# Editing an antibody Fv against an eL8/eL30/eS12/Gadd45 domain protein

The target was a ribosomal protein eL8/eL30/eS12/Gadd45 domain-containing protein.

Target sequence: MAKKKQVLEGISFKLPLAIKTGKYAVGYRQTLRLLRKNEVKYLVVAANFPSVLRKKLEYYSALLGDLPLTIYSGNNNELAKLCEFKHRASVVSILDEGEADLLGIQG

Starting Fv, numbered sequentially along each chain: VH: QVQLQQPGTELVNPGASLKMSCKTSGYTFTSPNIHWVKQTPGQGLEWIGAIIPANGATSYSQKFKGKATLTTDTSSSTAYMQLSSLTSEDSAVYYCARLKRGKLDYWGQGTSVTVSS VL: QIVLTQSPSSLAVSVGEKVTLSCKSSQSLLLSDLGKNILAWYQQKSGRSPKLLLHWADIRASGVPDRFTGSGSGTDFTLTISSVKAEDLAVYYCQQLDVEESTFGGGTKLEIK

Backbone model:
């Protein structure tokens, strides 16, 4: 196993930091409103997010050409727990990554 | 300062393959998609396909499936297009362009390909 | 696949005239979730690569003069040049920017006479 220590640089570490130090929104409808305004910098979706809606977000990400999207390995309960939200979260939009380097995950 | 640099001309024999480059600079290569466009002299523009450098995902116009292959090399910030089994109908100018925020805002200068024996 | 039909195929106008170029799409280009049309306009002068004029149908790219305006939604789009200058001699293309199958219109050649 050659890649065992890179987990600390992954989405599980960086997303909570982006939420703590940056700007974010939760929910699909808020994500659409923010996409209309060109304010979204990064998208994270839970593993159990409905596939029809996930494919729409993937399409918008590809269409915009500079909108990274990560599918979190956990479900909406686990994503909410990761981010310390009180309620389930299926989509998290990042407007300002703060001190996190979310683009480092994509490449 | 954003630049997409392409070789100016390529002379190739029928039946050969050609791999042409689109070397980028002045921006972070991994996010914006790279699109490829063909223009035959005196004709309009034809979309060939696109590639997402971050994950290598591609899409192709139906006309160019089997003809064109798009790849990237992230370490050199370069996109490539390979054209296979060249014929005189492949003689054209080929552009690469960057997609950012829903627009192809920067274009290469184009590679003029001439297929002749 | 989406077909874009541009009209006229060519025209010649005098400096200072108003020019209207049409682009019609076989399918709606409106992304209702985003309220945006996935259509762009390009100018291409002889011997040069295309230059973006407008994206999202009506948003001017940086550095594009105010005399260039875009309008329309859904299937019918228009590029207007309010007062043509000699430097506007070019071919104008519309493009729908779908990531899976993007297409260009056939172009409109604008000549100055």
């Amino acid at each position: 196993m050659a890649k065992k220590k890179q987990v600390l640089e992954g989405i599980s570490f960086k997303l909570p930091l982006a939420i703590k130090t940056g700007k974010y929104a939760v929910g699909y409808r808020q994500t659409l409103r923010l996409l209309r305004k060109n304010e979204v910098k990064y998208l994270v979706v839970a593993a159990n997010f409905p596939s029809v809606l996930r494919k729409k977000l993937e399409y918008y990400s590809a269409l915009l050409g500079d909108l990274p999207l990560t599918i979190y390995s956990g479900n909406n309960n686990e994503l909410a727990k990761l981010c310390e939200f009180k309620h389930r979260a299926s989509v998290v939009s990042i407007l300002d990554e703060g001190e996190a380097d979310l683009l480092g995950i994509q490449g | 300062q954003v630049q997409l640099q392409q070789p100016g001309t390529e002379l190739v024999n029928p039946g050969a393959s050609l791999k042409m480059s689109c070397k980028t600079s002045g921006y972070t290569f991994t996010s914006p998609n790279i699109h490829w466009v063909k223009q035959t002299p005196g004709q309009g523009l034809e979309w060939i396909g696109a590639i997402i450098p971050a994950n290598g995902a591609t899409s192709y116009s139906q006309k160019f499936k089997g003809k064109a292959t798009l790849t990237t090399d992230t370490s050199s910030s370069t996109a490539y297009m390979q054209l296979s089994s060249l014929t005189s109908e492949d003689s054209a100018v080929y552009y690469c362009a960057r997609l950012k925020r829903g627009k192809l805002d920067y274009w290469g200068q184009g590679t003029s390909v001439t297929v002749s024996s | 696949q989406i077909v874009l039909t541009q009209s006229p195929s060519s025209l010649a106008v005098s400096v200072g005239e108003k020019v209207t170029l049409s682009c019609k799409s076989s399918q709606s280009l409106l992304l209702s979730d985003l309220g945006k049309n996935i259509l762009a306009w390009y100018q291409q002068k002889s011997g040069r690569s295309p230059k973006l004029l407008l994206h999202w149908a009506d948003i001017r790219a940086s550095g594009v003069p105010d005399r260039f305006t875009g309008s329309g939604s859904g299937t019918d789009f228009t590029l207007t040049i309010s007062s043509v200058k000699a430097e506007d001699l070019a071919v104008y293309y519309c493009q729908q920017l779908d990531v899976e199958e993007s297409t260009f219109g056939g172009g409109t050649k604008l000549e100055i006479k």

Nothing was measured at the bench; all structures and effects on binding were computed.

## Mutant 1: VH R101→L + VL L34→K + VL I38→S

My read of the prediction for these edits was a large loss in affinity. VH R101 had formed a salt bridge with target D66 and a hydrogen bond to the backbone of target N38. VL L34 had rested against target L35 and Y60, and VL I38 against target L63. The mutant could not be placed reliably, perhaps because it gave up charged and hydrophobic contacts together.

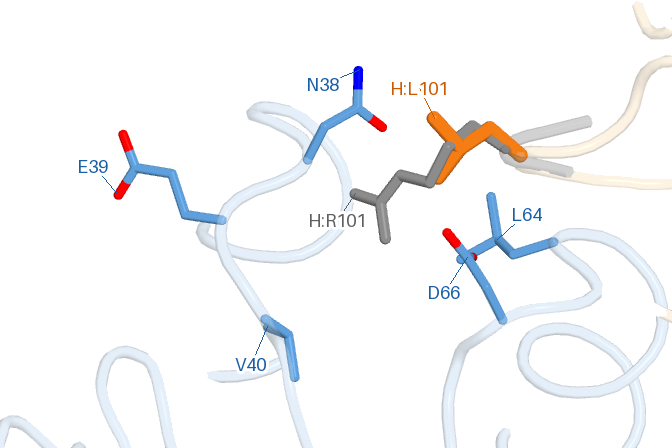
VH R101→L overlaid on the earlier pose near target N38 and D66, with the old side chain gray, the new one orange and target residues blue. Here and below, any dashes link polar atoms that lie close in one sampled model; the description keeps to bonds found in a majority of the models.

## Mutant 2: VH N33→D + VH L99→I + VL I38→L

Per the model, this combination sharply lowered affinity. VH N33 and VH L99 had only grazed the target around A62 and G65, while VL I38 met target L63. No dependable pose emerged to explain the result, but even conservative edits alter charge or branching.

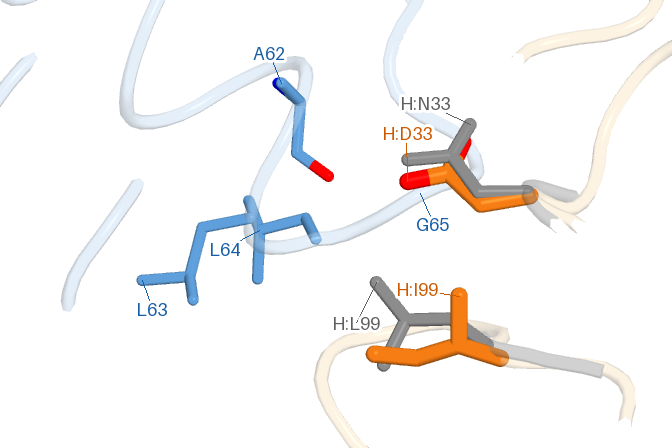
VH N33→D + VH L99→I overlaid on the earlier pose beside target A62 to G65.

## Mutant 3: VH A54→Y + VH K100→Y + VL D33→L

With these edits, the Fv was predicted to bind far more poorly than the running best. VL D33 had paired with target K56 and hydrogen-bonded to target Y60, neither of which a leucine side chain can do. VH K100 had touched target D66, and VH A54 had skimmed target Q106. The new pose was uncertain, and either added tyrosine could also have contributed.

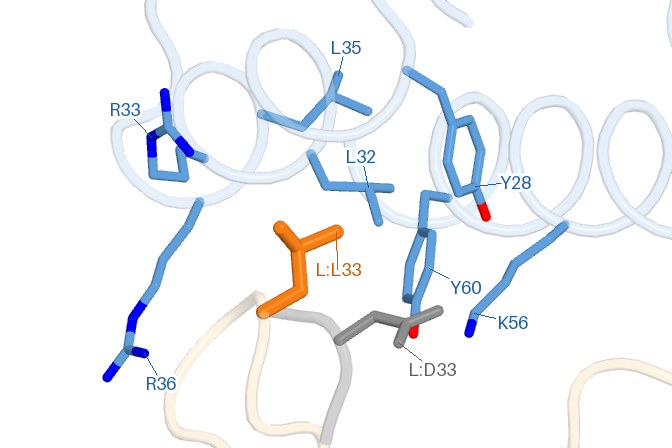
VL D33→L among target L32, R36, K56 and Y60.

## Mutant 4: VL L34→F

Predicted affinity stayed about level with VL L34→F, which was not kept. Phenylalanine retained leucine's contacts with target L35 and Y60 and also reached L32 and R36. Meanwhile, VH K100 and VH R101 lost their hold on target D66, so gains and losses may have cancelled.

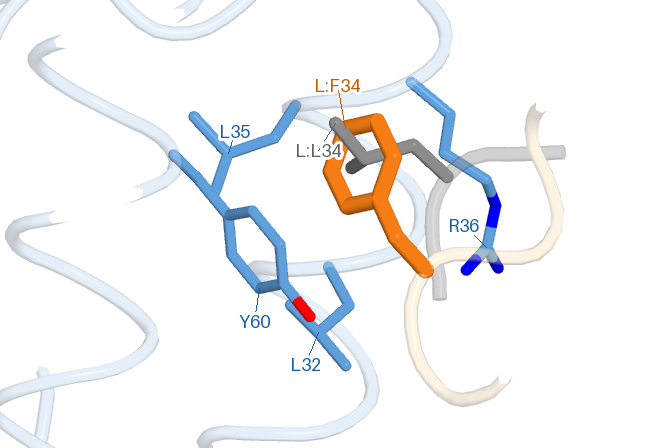
VL L34→F beside target L32, L35, R36 and Y60.

## Mutant 5: VL S32→Q + VL D98→L

I read this pair as a predicted loss in affinity. VL Q32 gained a backbone hydrogen bond with target R36, but VL L98 only brushed target Y59, to which the aspartate had hydrogen-bonded. The binder shifted, and VH R101 lost hydrogen bonds to target N38 and L64. Edits in one chain can thus disturb the other's contacts.

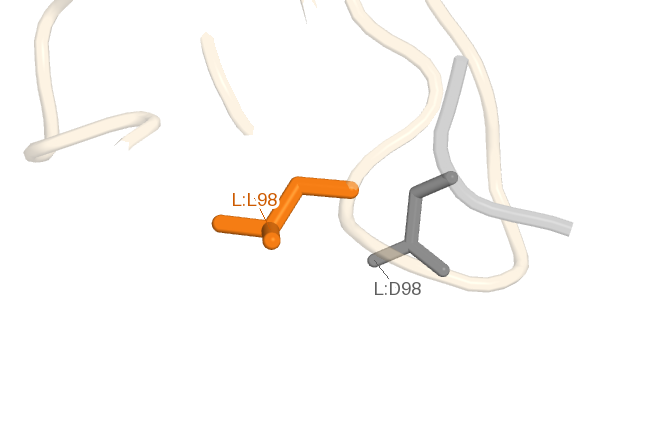
VL D98→L with the old binder overlaid on the new pose and no target residue near enough to draw.

## Mutant 6: VH L99→Y

According to the model, VH L99→Y lowered affinity. Leucine had lain lightly against target A62 to G65. Tyrosine may have been too bulky there, although no trustworthy pose was available to confirm it.

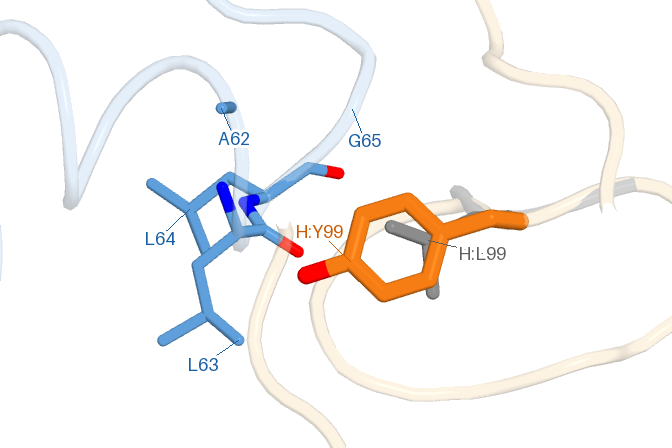
VH L99→Y overlaid on the earlier pose near target A62 to G65.

## Mutant 7: VH G102→L + VL I38→W

These edits gave a much poorer predicted binder, with no settled pose. VH G102 had hydrogen-bonded to target L64, backbone to backbone, and VL I38 had contacted neighboring target L63. Such a close approach plausibly left little room for larger side chains.

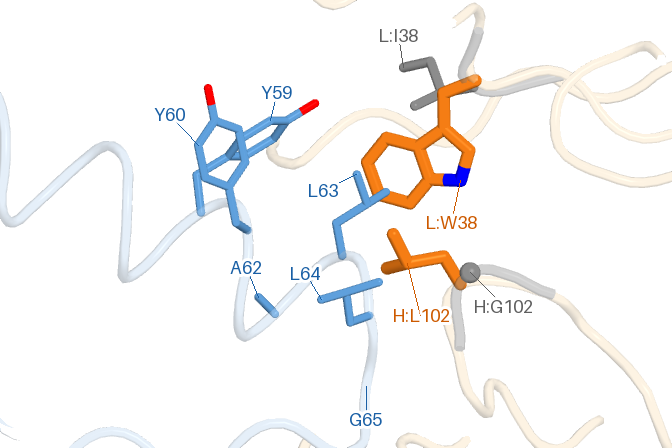
VH G102→L + VL I38→W overlaid on the earlier pose around target L63 and L64.

## Mutant 8: VH S31→I + VH L99→P + VL L31→Y

Computed affinity fell steeply with this set. VL L31 had leaned on target Y59, while both VH residues had made glancing contact near target G65. Proline might have distorted CDR-H3, or tyrosine crowded target Y59, but the unresolved pose left the cause open.

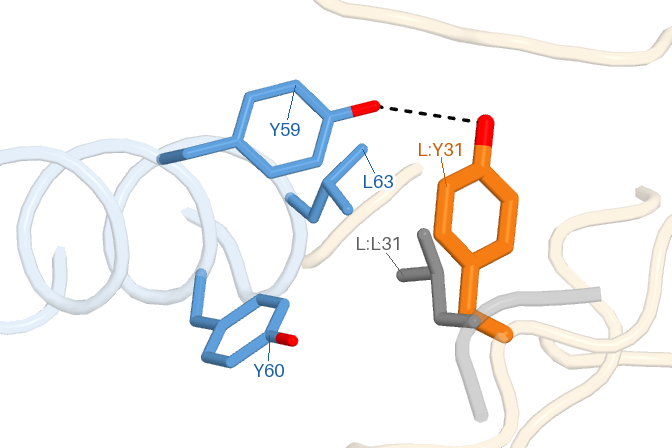
VL L31→Y near target Y59, Y60 and L63.

## Mutant 9: VH P32→E + VL D33→E

My reading of these edits was a predicted drop in affinity. VL E33 kept the links to target K56 and Y60 and reached Y28, but lost the backbone hydrogen bond with target R36 and the packing against Y60. VH E32 found no steady partner where proline had grazed target G65. The CDR-H3 contacts with target D66 also disappeared, although mutant 4 had tolerated that.

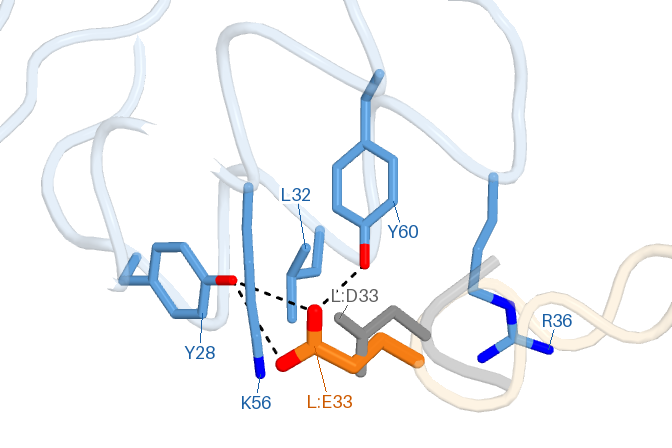
VL D33→E among target Y28, R36, K56 and Y60.

## Mutant 10: VH R101→K + VL L34→V

Per the model, this pair greatly weakened binding and left no reliable pose. Lysine kept the charge suited to target D66 but lacked arginine's broad hydrogen-bonding group, and valine had less reach toward target L35 and Y60. Either difference could have mattered.

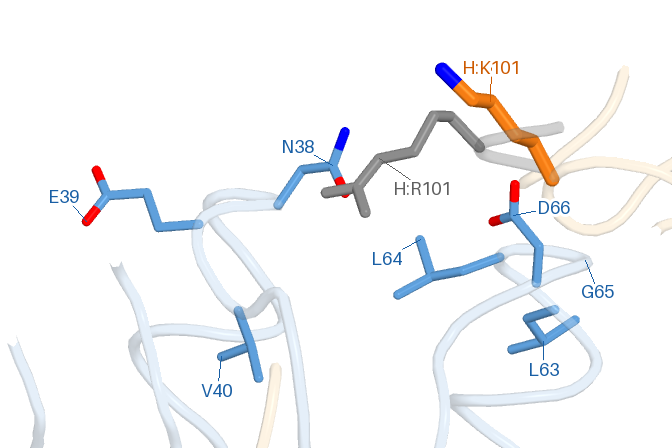
VH R101→K near target N38, V40 and D66.

## Mutant 11: VH G102→W + VL D33→I + VL D98→K

This mutant was expected to bind far worse than the running best. It added bulk beside target L64 and removed the carboxylates that had engaged target K56, Y60 and Y59. These were plausible causes, but its own contacts could not be established.

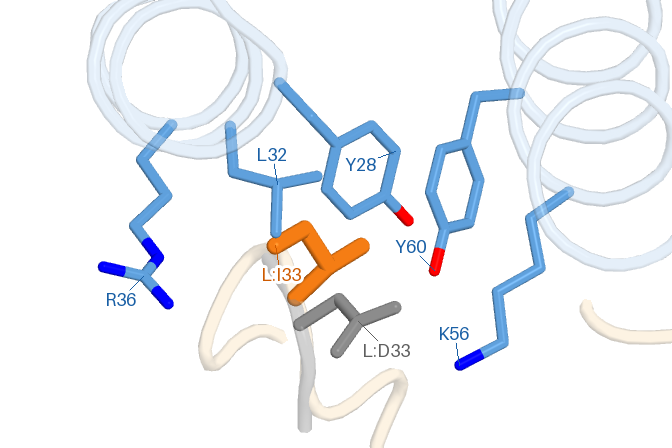
VL D33→I overlaid on the earlier pose near target R36, K56 and Y60.

## Mutant 12: VH R101→N + VL D33→N

Predicted affinity dropped heavily with the two asparagines, and the pose became uncertain. Neutral amides could not reproduce the salt bridges to target D66 and K56, suggesting that polarity alone was insufficient at one or both sites.

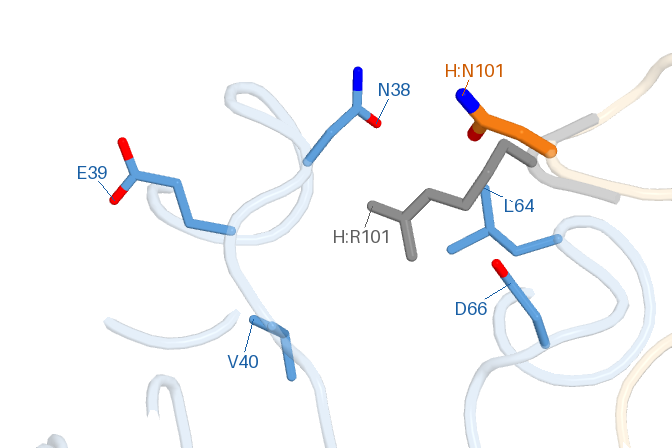
VH R101→N overlaid on the earlier pose near target N38 and D66.

## Mutant 13: VH A54→L + VL L31→V

I read this pair as a predicted gain in affinity, and it became the running best. Where alanine had scarcely reached target Q106, VH L54 packed against both P68 and Q106. VL V31 kept target Y59 and added Y60. Elsewhere, VH S31 gained a hydrogen bond to the target D66 backbone, while VL W56 lost target L63. Leucine's longer reach may have helped, but neither edit was tested alone.

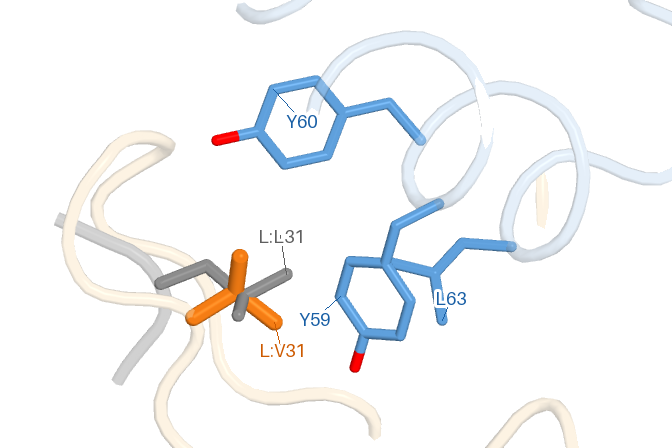
VL L31→V beside target Y59, Y60 and L63.

## Mutant 14: VL V99→P

In the model, VL V99→P raised affinity, and it was carried forward. Proline touched target Y59, A62 and L63 just as valine had, so local contacts did not explain the gain. Its ring may have restrained CDR-L3 favorably. Farther away, VH T28 and VH T30 engaged target L103 and VL W56 met target L64, while VL D98 lost its hydrogen bond to target Y59.

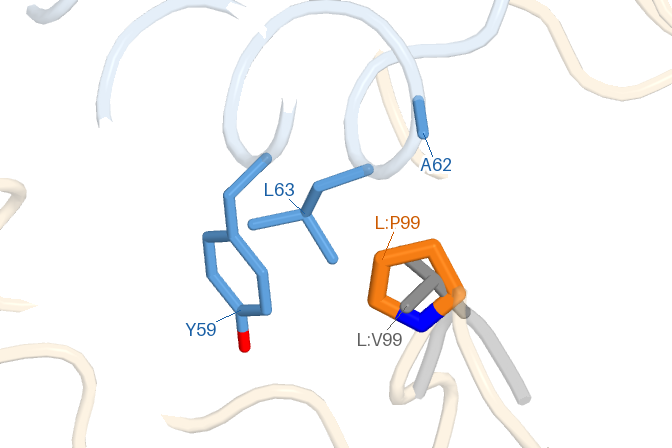
VL V99→P against target Y59, A62 and L63.

## Mutant 15: VH T30→I + VL V31→L + VL G35→Q

These edits made a better predicted binder, which became the running best. VH I30 traded a hydrogen bond to the backbone of target L103 for packing against that residue, a reasonable hydrophobic match. The restored VL L31 still touched target Y59, and VL Q35, like glycine, hardly reached target R36. VL D98 regained target Y59 and VL W56 regained target L63, while VH T28 slipped off target L103. No single edit could take the credit.

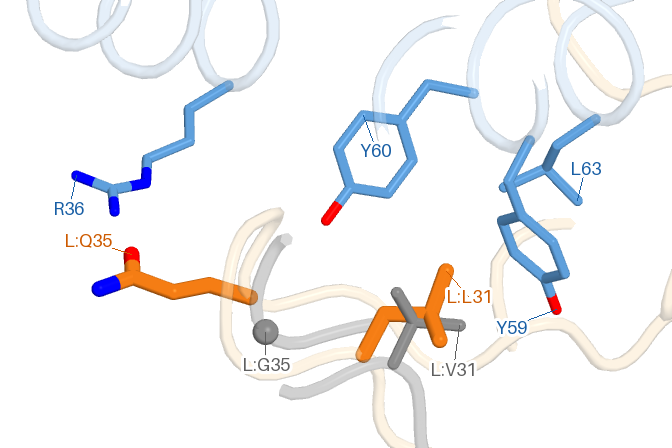
VL V31→L + VL G35→Q near target R36, Y59 and Y60.

## Mutant 16: VH T28→N + VH S31→K + VL P99→L

Computed affinity fell sharply with this set, which was dropped. VL L99 kept proline's partners, but VH K31 only grazed target D66 where serine had packed against target L103, and VH N28 had no steady contact. The binder shifted, separating VH I30 from target L103 and VH N33 from target G65. Loosening CDR-H1 may explain the loss.

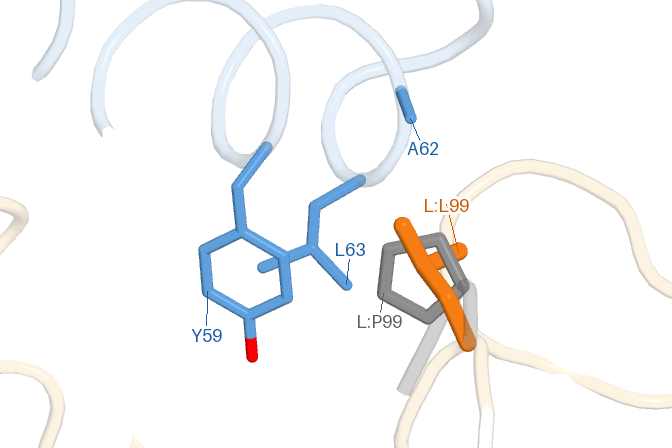
VL P99→L beside target Y59, A62 and L63.

## The final design and what the target favored

Mutant 15 was the overall best, predicted to bind far better than the start. It carried VH T30→I + VH A54→L + VL G35→Q + VL V99→P.

Final sequence: VH: QVQLQQPGTELVNPGASLKMSCKTSGYTFISPNIHWVKQTPGQGLEWIGAIIPLNGATSYSQKFKGKATLTTDTSSSTAYMQLSSLTSEDSAVYYCARLKRGKLDYWGQGTSVTVSS VL: QIVLTQSPSSLAVSVGEKVTLSCKSSQSLLLSDLQKNILAWYQQKSGRSPKLLLHWADIRASGVPDRFTGSGSGTDFTLTISSVKAEDLAVYYCQQLDPEESTFGGGTKLEIK

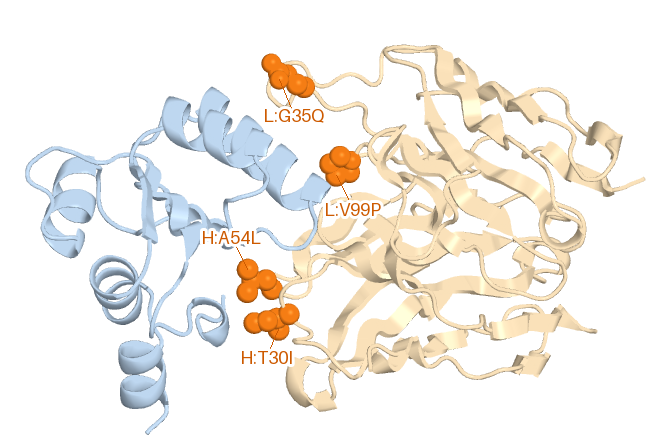
The final complex, with the target pale blue, the binder pale orange and side chains that differ from the start as orange spheres.

The predictions favored hydrophobic cover over target L35, Y59, Y60, L63 and L64, supplied by VL L31, L34, I38, W56 and P99, with phenylalanine tolerated at VL 34. Around it, they favored specific polar partners: VH R101 for target N38 and D66, VL D33 for target K56 and Y60, and VL D98 for target Y59. Larger aliphatic residues at VH 30 and VH 54, reaching target L103 and P68, accompanied gains.

Near target A62 to G65, the predictions favored keeping VH N33, L99 and G102 and avoiding extra bulk. They also disfavored every mutant that replaced VH R101, VL D33 or VL I38, even conservatively, though those edits always came with others and their individual costs remained inferences.